Exploring swaps in a minibinder against a DUF6036 protein

The target is a DUF6036 domain-containing protein from Verrucomicrobiota.

Target sequence: MAHESESEPRTITSRFEKLLVTLARSDVDFCVVGGLAVVLNGYVRVTEDVDILVNPERANLERLLAALRGWGEGWARELTPEDFPVQEGSVRIGEQEFDLDIFVQMRGHTLEGFRPVLRFFESAGARIPYLGPDGLILLKQDSWREKDRRDVQAMREALQAEQGSKQP

Starting binder sequence: LPLPPILEFRFGRVTLIFNARGIRDREDLIEFIANVLRQVDAKRAAGLTEVARSLRDFLRENFGDEAVAEAEAR

Predicted complex (target, then binder):
């Protein structure tokens, strides 16, 4: 999971990235959403949890749960694929490091529907998928929460800045 | 009585979060309960008998014995 420390400028100090690298290396089909995705898109703010949106195919859920078995105190071992709802809902695993919230859909949106707007960052030789600004706006734009309204504004500004930098 | 919009069931440090906002009528309610009862059955099959019992009790507490019994009959 972690790189050799002598030549790698990054240490394994990020409590979020170690888990995400494990998921990517286990071929789990997922993306980061929520506050961490907002931060990954350049809006620096405090975020305490990891939110992921996953492919609900049974084989993927089995890979997910296998990858999570060793995380923290192993609370994910209490889960089965059937715990991931066919209707809207989520599963939260409350480990000491942080909570992991797992969604199979969010406001009617699925990972499959979001594939055109996924972005990636590199960590420890793995490519970690996260939801880009267009997707985050779709998930947050009708929220009454001030935090979400700020996130939406930041994502709109990120898109505008990127549009300008893409022009010749 | 109005249905709660978000229901949470916790076992240990795991929380199952159910969005009940889409339940519009009794048929939707019975289908929702039937879906959760499949989770109860999976827990029992996995040897998690106490969690399975607690999850069924959670359904009775939130939706009443009659609705759960109707869903179980499906």

All structures and outcomes here are computed predictions, and none has been checked by experiment.

The first candidate makes two swaps in the binder, Ile17Ala and Ala42Gly. Ile17, on the second strand, rests against target Arg92 and forms a backbone hydrogen bond with target Ser90, while Ala42, on the first helix, touches target Glu82. Predicted binding is weaker than for the starting design. Ala17 keeps the backbone bond but loses Arg92, and Gly42 only grazes the target. Alanine is a poor strand former and glycine tends to loosen helices, so either could be responsible.

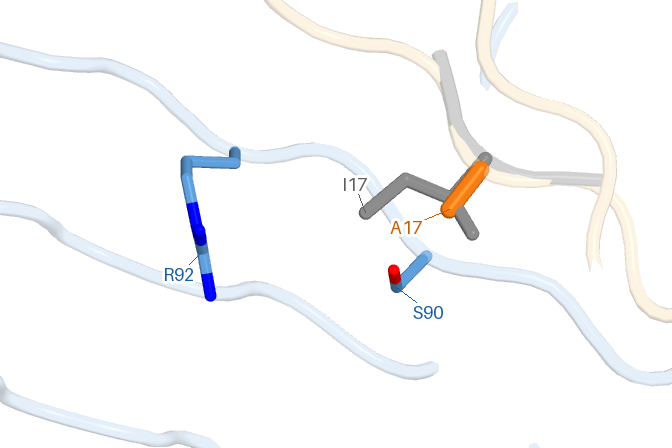
Ile17Ala beside target Ser90 and Arg92, with the old side chain in gray, the new one in orange and target residues in blue. Here and below, any dashes link polar atoms that lie close in one sampled model; the text counts only contacts that most of the models share.

Next come Gln39Arg and Ala42Asn, both on the binder's first helix. Gln39 lies against target Glu82 and Asp83, and Ala42 also meets Glu82. The modelled interaction gets much weaker, and the binder can no longer be placed reliably. Arginine near two acidic residues sounds attractive, but there may be too little room for one or both larger side chains.

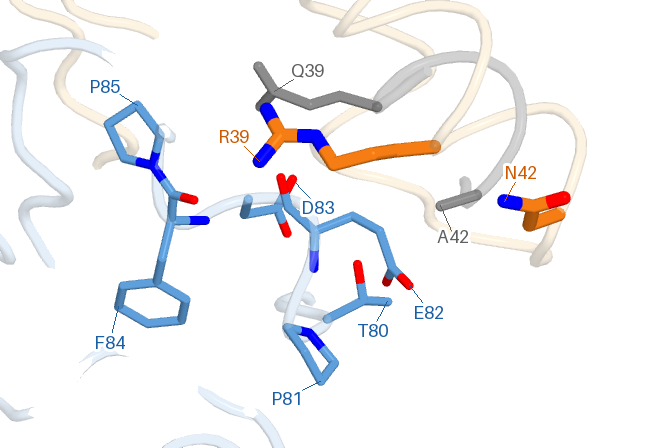
Gln39Arg and Ala42Asn laid onto the earlier design's pose, beside target residues Thr80 through Pro85.

Another candidate pairs Glu8Ala with Ile17Leu. Glu8, on the binder's first strand, just brushes target Arg92, the residue that Ile17 leans on. The pair is predicted to diminish binding. Neither new side chain keeps contact with Arg92, although the backbone bond to target Ser90 survives. Leucine lacks isoleucine's branch at the beta carbon, which favors strands, but losing a negative charge near the arginine could also matter.

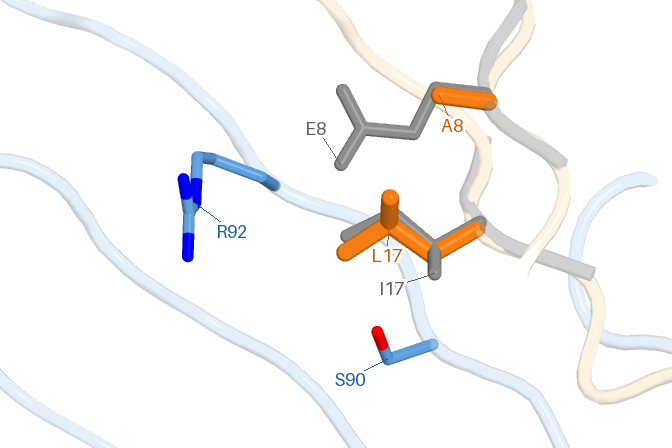
Ile17Leu and Glu8Ala with target Ser90 and Arg92.

Phe32Gln replaces an aromatic ring on the binder's first helix that sits against target Gln87. Predicted binding is far weaker, so the starting design stays in place. No dependable pose emerges to show new contacts. The ring may supply a broad nonpolar surface, for the target or the binder's own core, that flexible, polar glutamine cannot match.

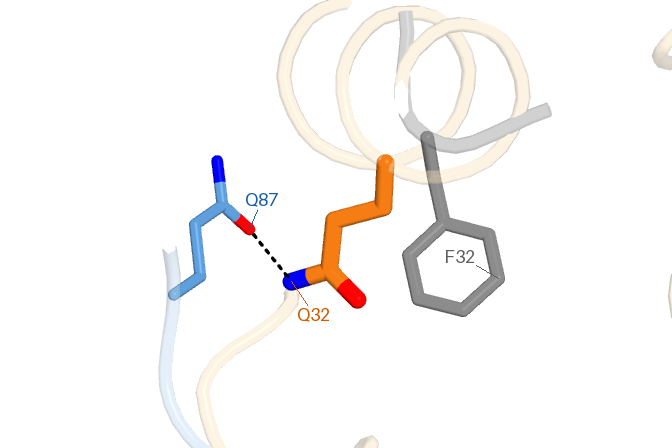
Phe32Gln next to target Gln87.

Phe11Arg and Asn19Lys put a positive charge on each of the two binder strands. Phe11 touches target Glu78, and Asn19 lies against target Glu88, hydrogen bonding through both backbone and side chain. The modelled interaction gets weaker. Arg11 forms a salt bridge with target Asp83 but leaves Glu78, and Lys19 loses the side-chain hydrogen bond. Binder Gln39 also comes away from target Glu82 and Asp83, so the new salt bridge probably fails to repay what is disturbed.

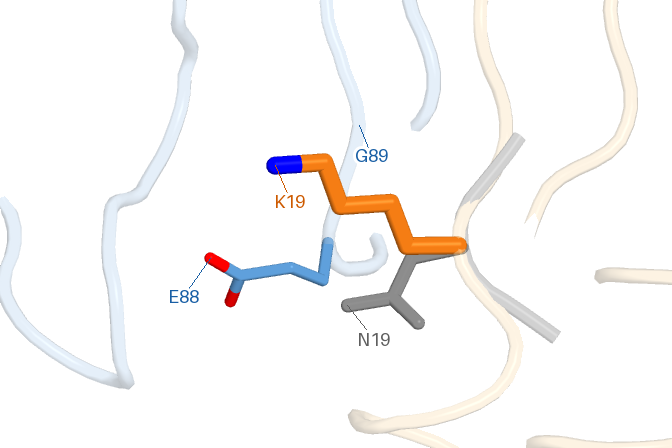
Asn19Lys with target Glu88 and Gly89.

Ile17Thr changes only the strand residue that contacts target Ser90 and Arg92. Predicted binding is stronger, and this becomes the best design so far. Thr17 keeps the Ser90 backbone bond and, like alanine and leucine, gives up the Arg92 packing, so that contact looks dispensable. Binder Gln39 gains a hydrogen bond to target Asp83 and binder Leu48 reaches target Glu78, while binder Asn19 loses its backbone bond. Threonine may suit this spot because it is beta-branched like isoleucine but more compatible with polar neighbors.

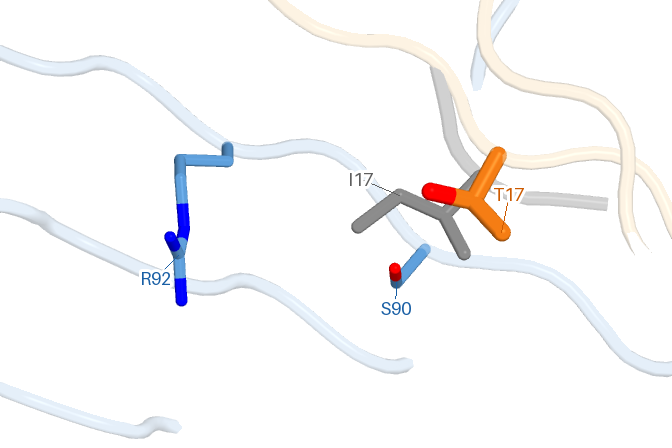
Ile17Thr alongside target Ser90 and Arg92.

With Thr17 in place, the next candidate adds Val14Leu and Ile23Val. Val14, on the second strand, touches target Trp75 and Leu79, whereas Ile23 sits in a loop without lasting target contact. Together they are predicted to boost binding, and both are kept. Leu14 holds the old contacts and also reaches target Glu78 and Ile93. Better filling of this largely hydrophobic patch is the likely reason, though a contribution from Val23 cannot be excluded.

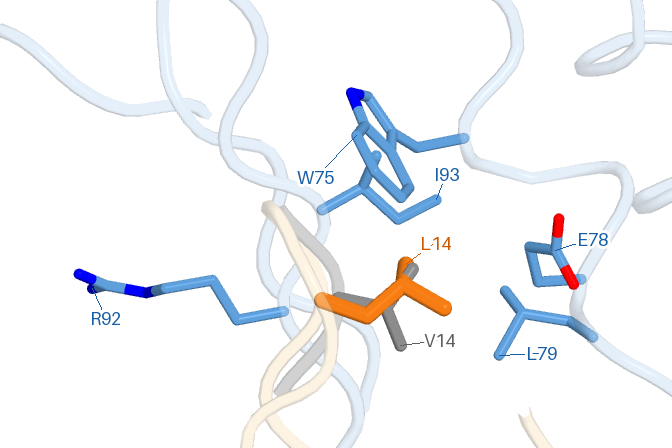
Val14Leu among target Trp75, Glu78, Leu79, Arg92 and Ile93.

Asn19Asp turns the binder amide lying against target Glu88 into an acid of nearly the same shape. Compared with the best design so far, predicted binding is much weaker. Asp19 makes a backbone bond with Glu88, but two negative charges now sit close together. The pose shifts, and binder Gln39 and Ala42 lose target Glu82. Charge repulsion is the simplest explanation.

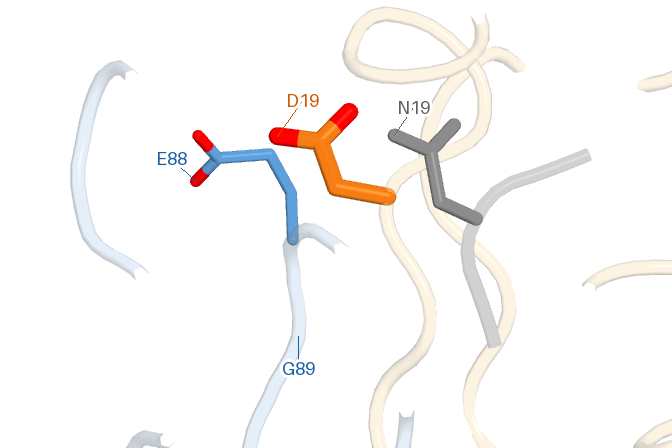
Asn19Asp near target Glu88 and Gly89.

Arg13Tyr and Leu14Phe alter adjacent binder residues. Arg13, in the loop between the strands, touches target Trp75 and hydrogen bonds to the backbone of target Gly94, while Leu14 occupies the hydrophobic patch. The modelled interaction gets far weaker, leaving the binder's placement uncertain. Two rings may crowd this corner, or the arginine side chain may be missed, and this candidate cannot separate the two.

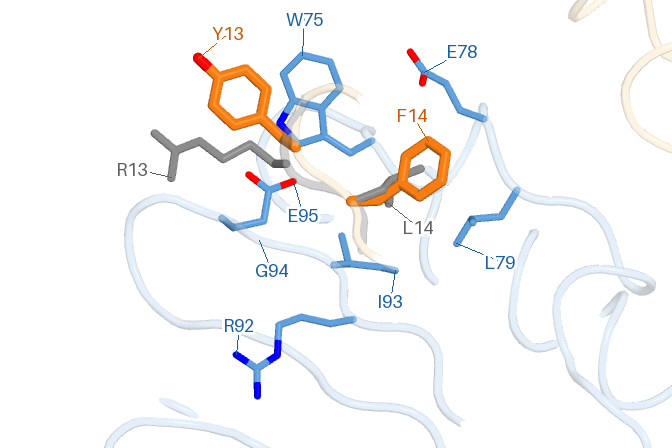
Arg13Tyr and Leu14Phe with target residues including Trp75, Leu79, Ile93 and Gly94.

Gly12Trp, Arg13Trp and Leu16Ile arrive together. In the binder's loop, Gly12 skims target Trp75 and Arg13 holds Trp75 and Gly94, while Leu16 on the strand contacts target Val91. These swaps are predicted to diminish binding greatly. Without a trustworthy pose the cause is a guess, but turns often depend on glycine's flexibility, and two tryptophans are a lot to accommodate.

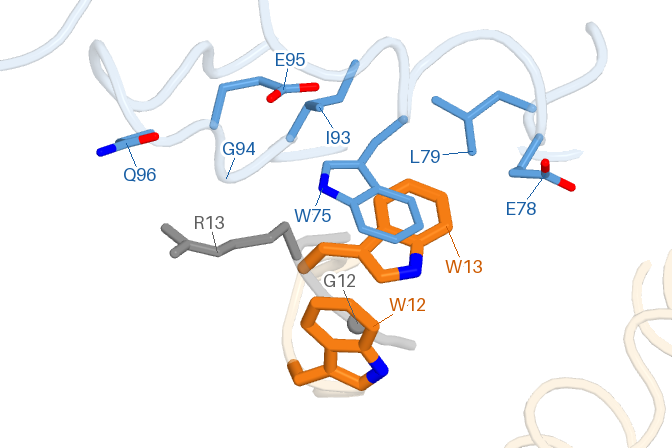
Gly12Trp and Arg13Trp near target Trp75, Gly94 and their neighbors.

Glu72Ala removes a charge from the binder's third helix, at a position with no consistent target contact. Predicted binding is essentially unchanged, and the swap is not kept. Ala72 does not engage the target either, which probably explains the indifference.

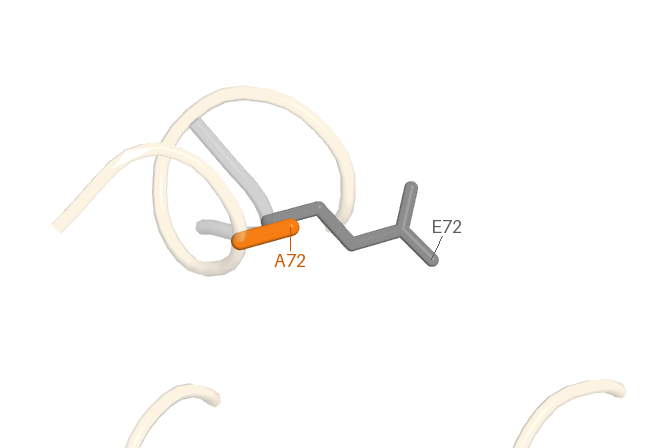
Glu72Ala, with no target residue close enough to draw.

Leu14Phe is now tried alone, replacing the leucine that meets target Trp75, Glu78, Leu79 and Ile93. The result is much weaker predicted binding. Phe14 loses Trp75 while keeping the others, and binder Leu16 regains target Asp83. With valine and leucine both touching Trp75, the patch seems to prefer an aliphatic side chain to a large, rigid ring. This swap could be enough to explain the earlier result with Arg13Tyr.

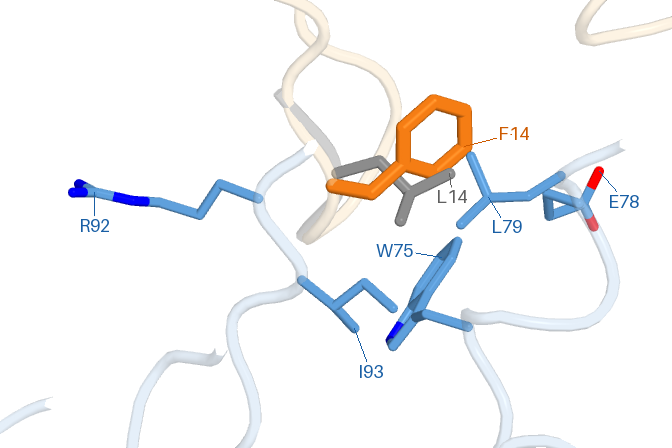
Leu14Phe among target Trp75, Glu78, Leu79, Arg92 and Ile93.

The following candidate combines Ile6Glu, Ala34Glu and Gln39Ala. Binder Ile6, on the first strand, and Ala34, on the first helix, have no regular target partners, while Gln39 touches target Glu82 and hydrogen bonds to target Asp83. The modelled interaction gets stronger, and all three join the best design so far. Ala39 keeps only Glu82, binder Ala42 gains target Thr80, and neither new glutamate engages the target. A smaller residue may let the helix settle more snugly, although the glutamates could be helping indirectly.

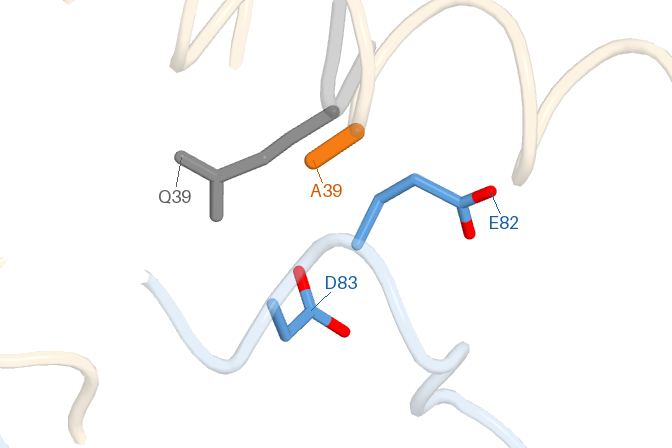
Gln39Ala facing target Glu82 and Asp83.

On that background come Asn19Asp, Ala20Leu and Phe58Trp. Binder Asn19 rests on target Glu88 and again shares a backbone bond with it. Ala20, in the following loop, and Phe58, on the second helix, make no sustained target contact. Predicted binding is far weaker. Asp19 retains the Glu88 contacts and the other two stay off the target, but binder Phe11 loses target Trp75 and Glu78, and binder Ala39 loses target Glu82. Asp19 is a suspect given its earlier showing, though either bulkier residue could share the blame.

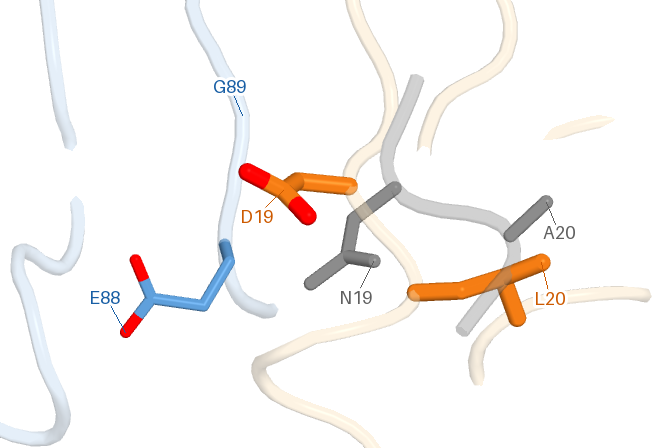
Asn19Asp and Ala20Leu beside target Glu88 and Gly89.

Pro2Asn and Asn35Ala change the binder's N-terminal loop and first helix, where neither old residue stays in touch with the target. The modelled interaction is about the same, so neither is carried forward. The replacements make no lasting contact either, suggesting that these positions have some freedom.

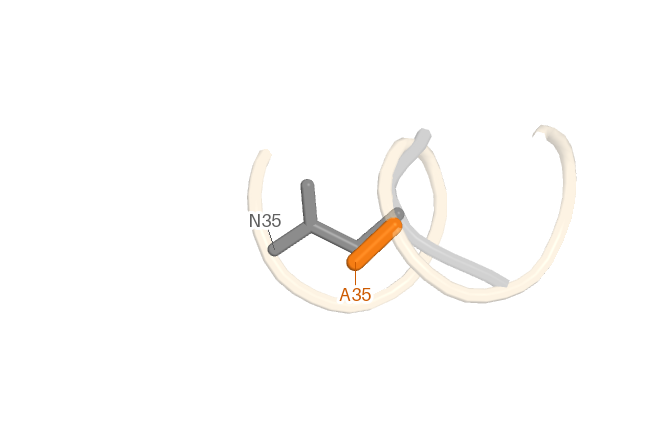
Asn35Ala, with no target residue near enough to be shown.

Val51Leu enlarges a residue on the binder's second helix that only grazes target Glu78. This is predicted to diminish binding sharply. Leu51 has no stable target contact, binder Phe11 leaves target Trp75 and Glu78, and binder Ala39 leaves target Glu82. New contacts appear at target Phe84, Pro85 and Gln87 instead. The swap may alter the binder's internal packing and so change how it sits.

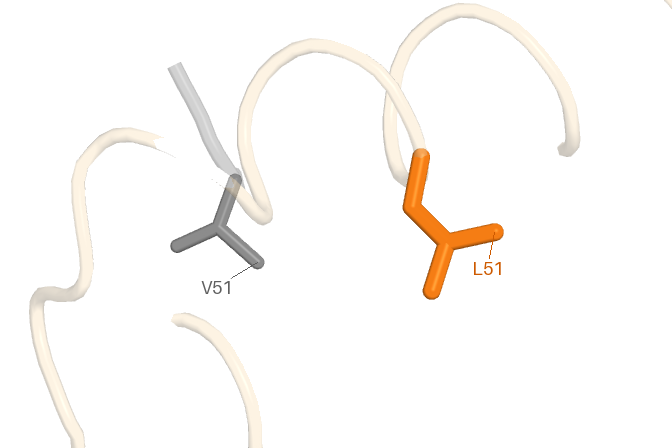
Val51Leu with the old binder laid onto the new pose and no target residue within drawing range.

Asn35Ala is then paired with Val51Ala. Binder Asn35 has no steady partner on the target, and Val51 has just its light touch on target Glu78. Predicted binding is much weaker. Ala35 picks up target Val86, but Ala51 loses its contact, binder Phe11 again leaves Trp75 and Glu78, and binder Ala42 loses target Thr80. Since Asn35Ala was tolerated alongside Pro2Asn, Ala51 is the likelier cause, implying that valine's size and shape matter here.

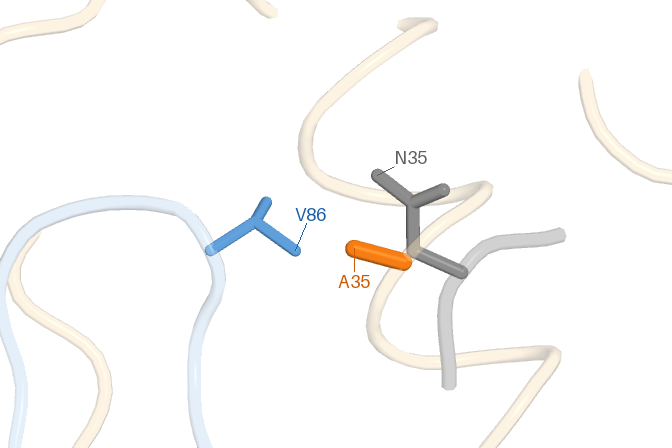
Asn35Ala next to target Val86.

Ala20Leu is tested by itself, at the binder loop position where alanine makes no persistent target contact. The modelled interaction gets far weaker. Leu20 also stays off the target, yet binder Phe11 and Ala39 lose their contacts. Binder Asp28 gains a hydrogen bond to target Gln87, and binder Arg21 ends up near the similarly charged target Arg107. The added bulk probably reshapes the loop, so the earlier triple swap appears to have had a liability besides Asp19.

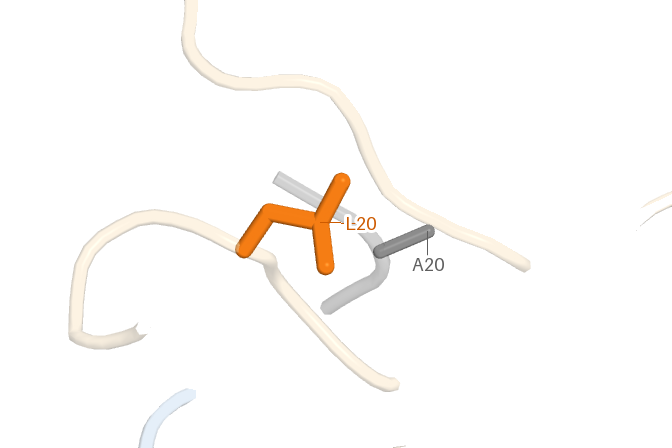
Ala20Leu, with no target residue close enough to appear.

The best design overall carries Ile6Glu, Val14Leu, Ile17Thr, Ile23Val, Ala34Glu and Gln39Ala. Its predicted binding is far stronger than that of the starting design, and its interface is modelled with confidence.

Final binder sequence: LPLPPELEFRFGRLTLTFNARGVRDREDLIEFIENVLRAVDAKRAAGLTEVARSLRDFLRENFGDEAVAEAEAR

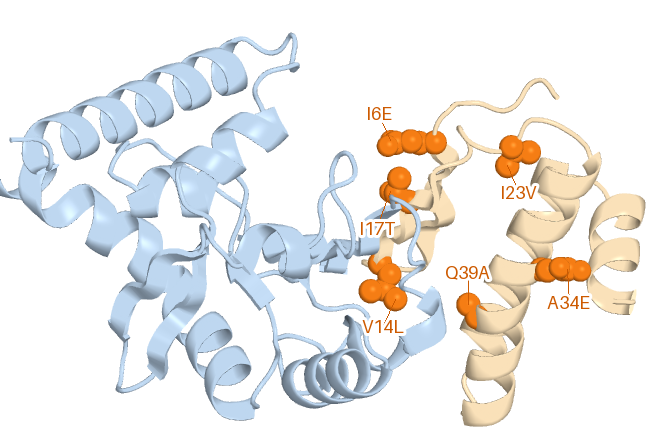
The whole final complex, with the target in pale blue, the binder in pale orange and side chains that differ from the start as orange spheres.

The predictions favor a binder that pairs its backbone with the target's strand. Binder Arg13, Thr15, Thr17 and Asn19 hydrogen bond to target Gly94, Arg92, Ser90 and Glu88, respectively. Along this binder stretch, position 17 does best with small, polar, beta-branched threonine, and position 19 with neutral asparagine. Position 14 favors leucine, which reaches target Trp75, Glu78, Leu79 and Ile93. Flanking it, the binder's Phe11 ring covers target Trp75 and Glu78, and its Leu16 meets target Asp83 and Val91.

Opposite the target's acidic stretch, the favored binder has small alanines at 39 and 42 against target Glu82, Lys43 in a salt bridge with target Asp83, and Leu48 against target Glu78. The predictions also favor keeping binder Ala20, Phe32 and Val51, which probably support the shape of the binding face despite having little or no direct contact in the final complex. They argue against an aromatic ring at binder position 14, an acid at 19 and extra bulk at 20. Less certainly, because those swaps came in groups, they also discourage large aromatics at 12 and 13 and larger side chains at 39 and 42.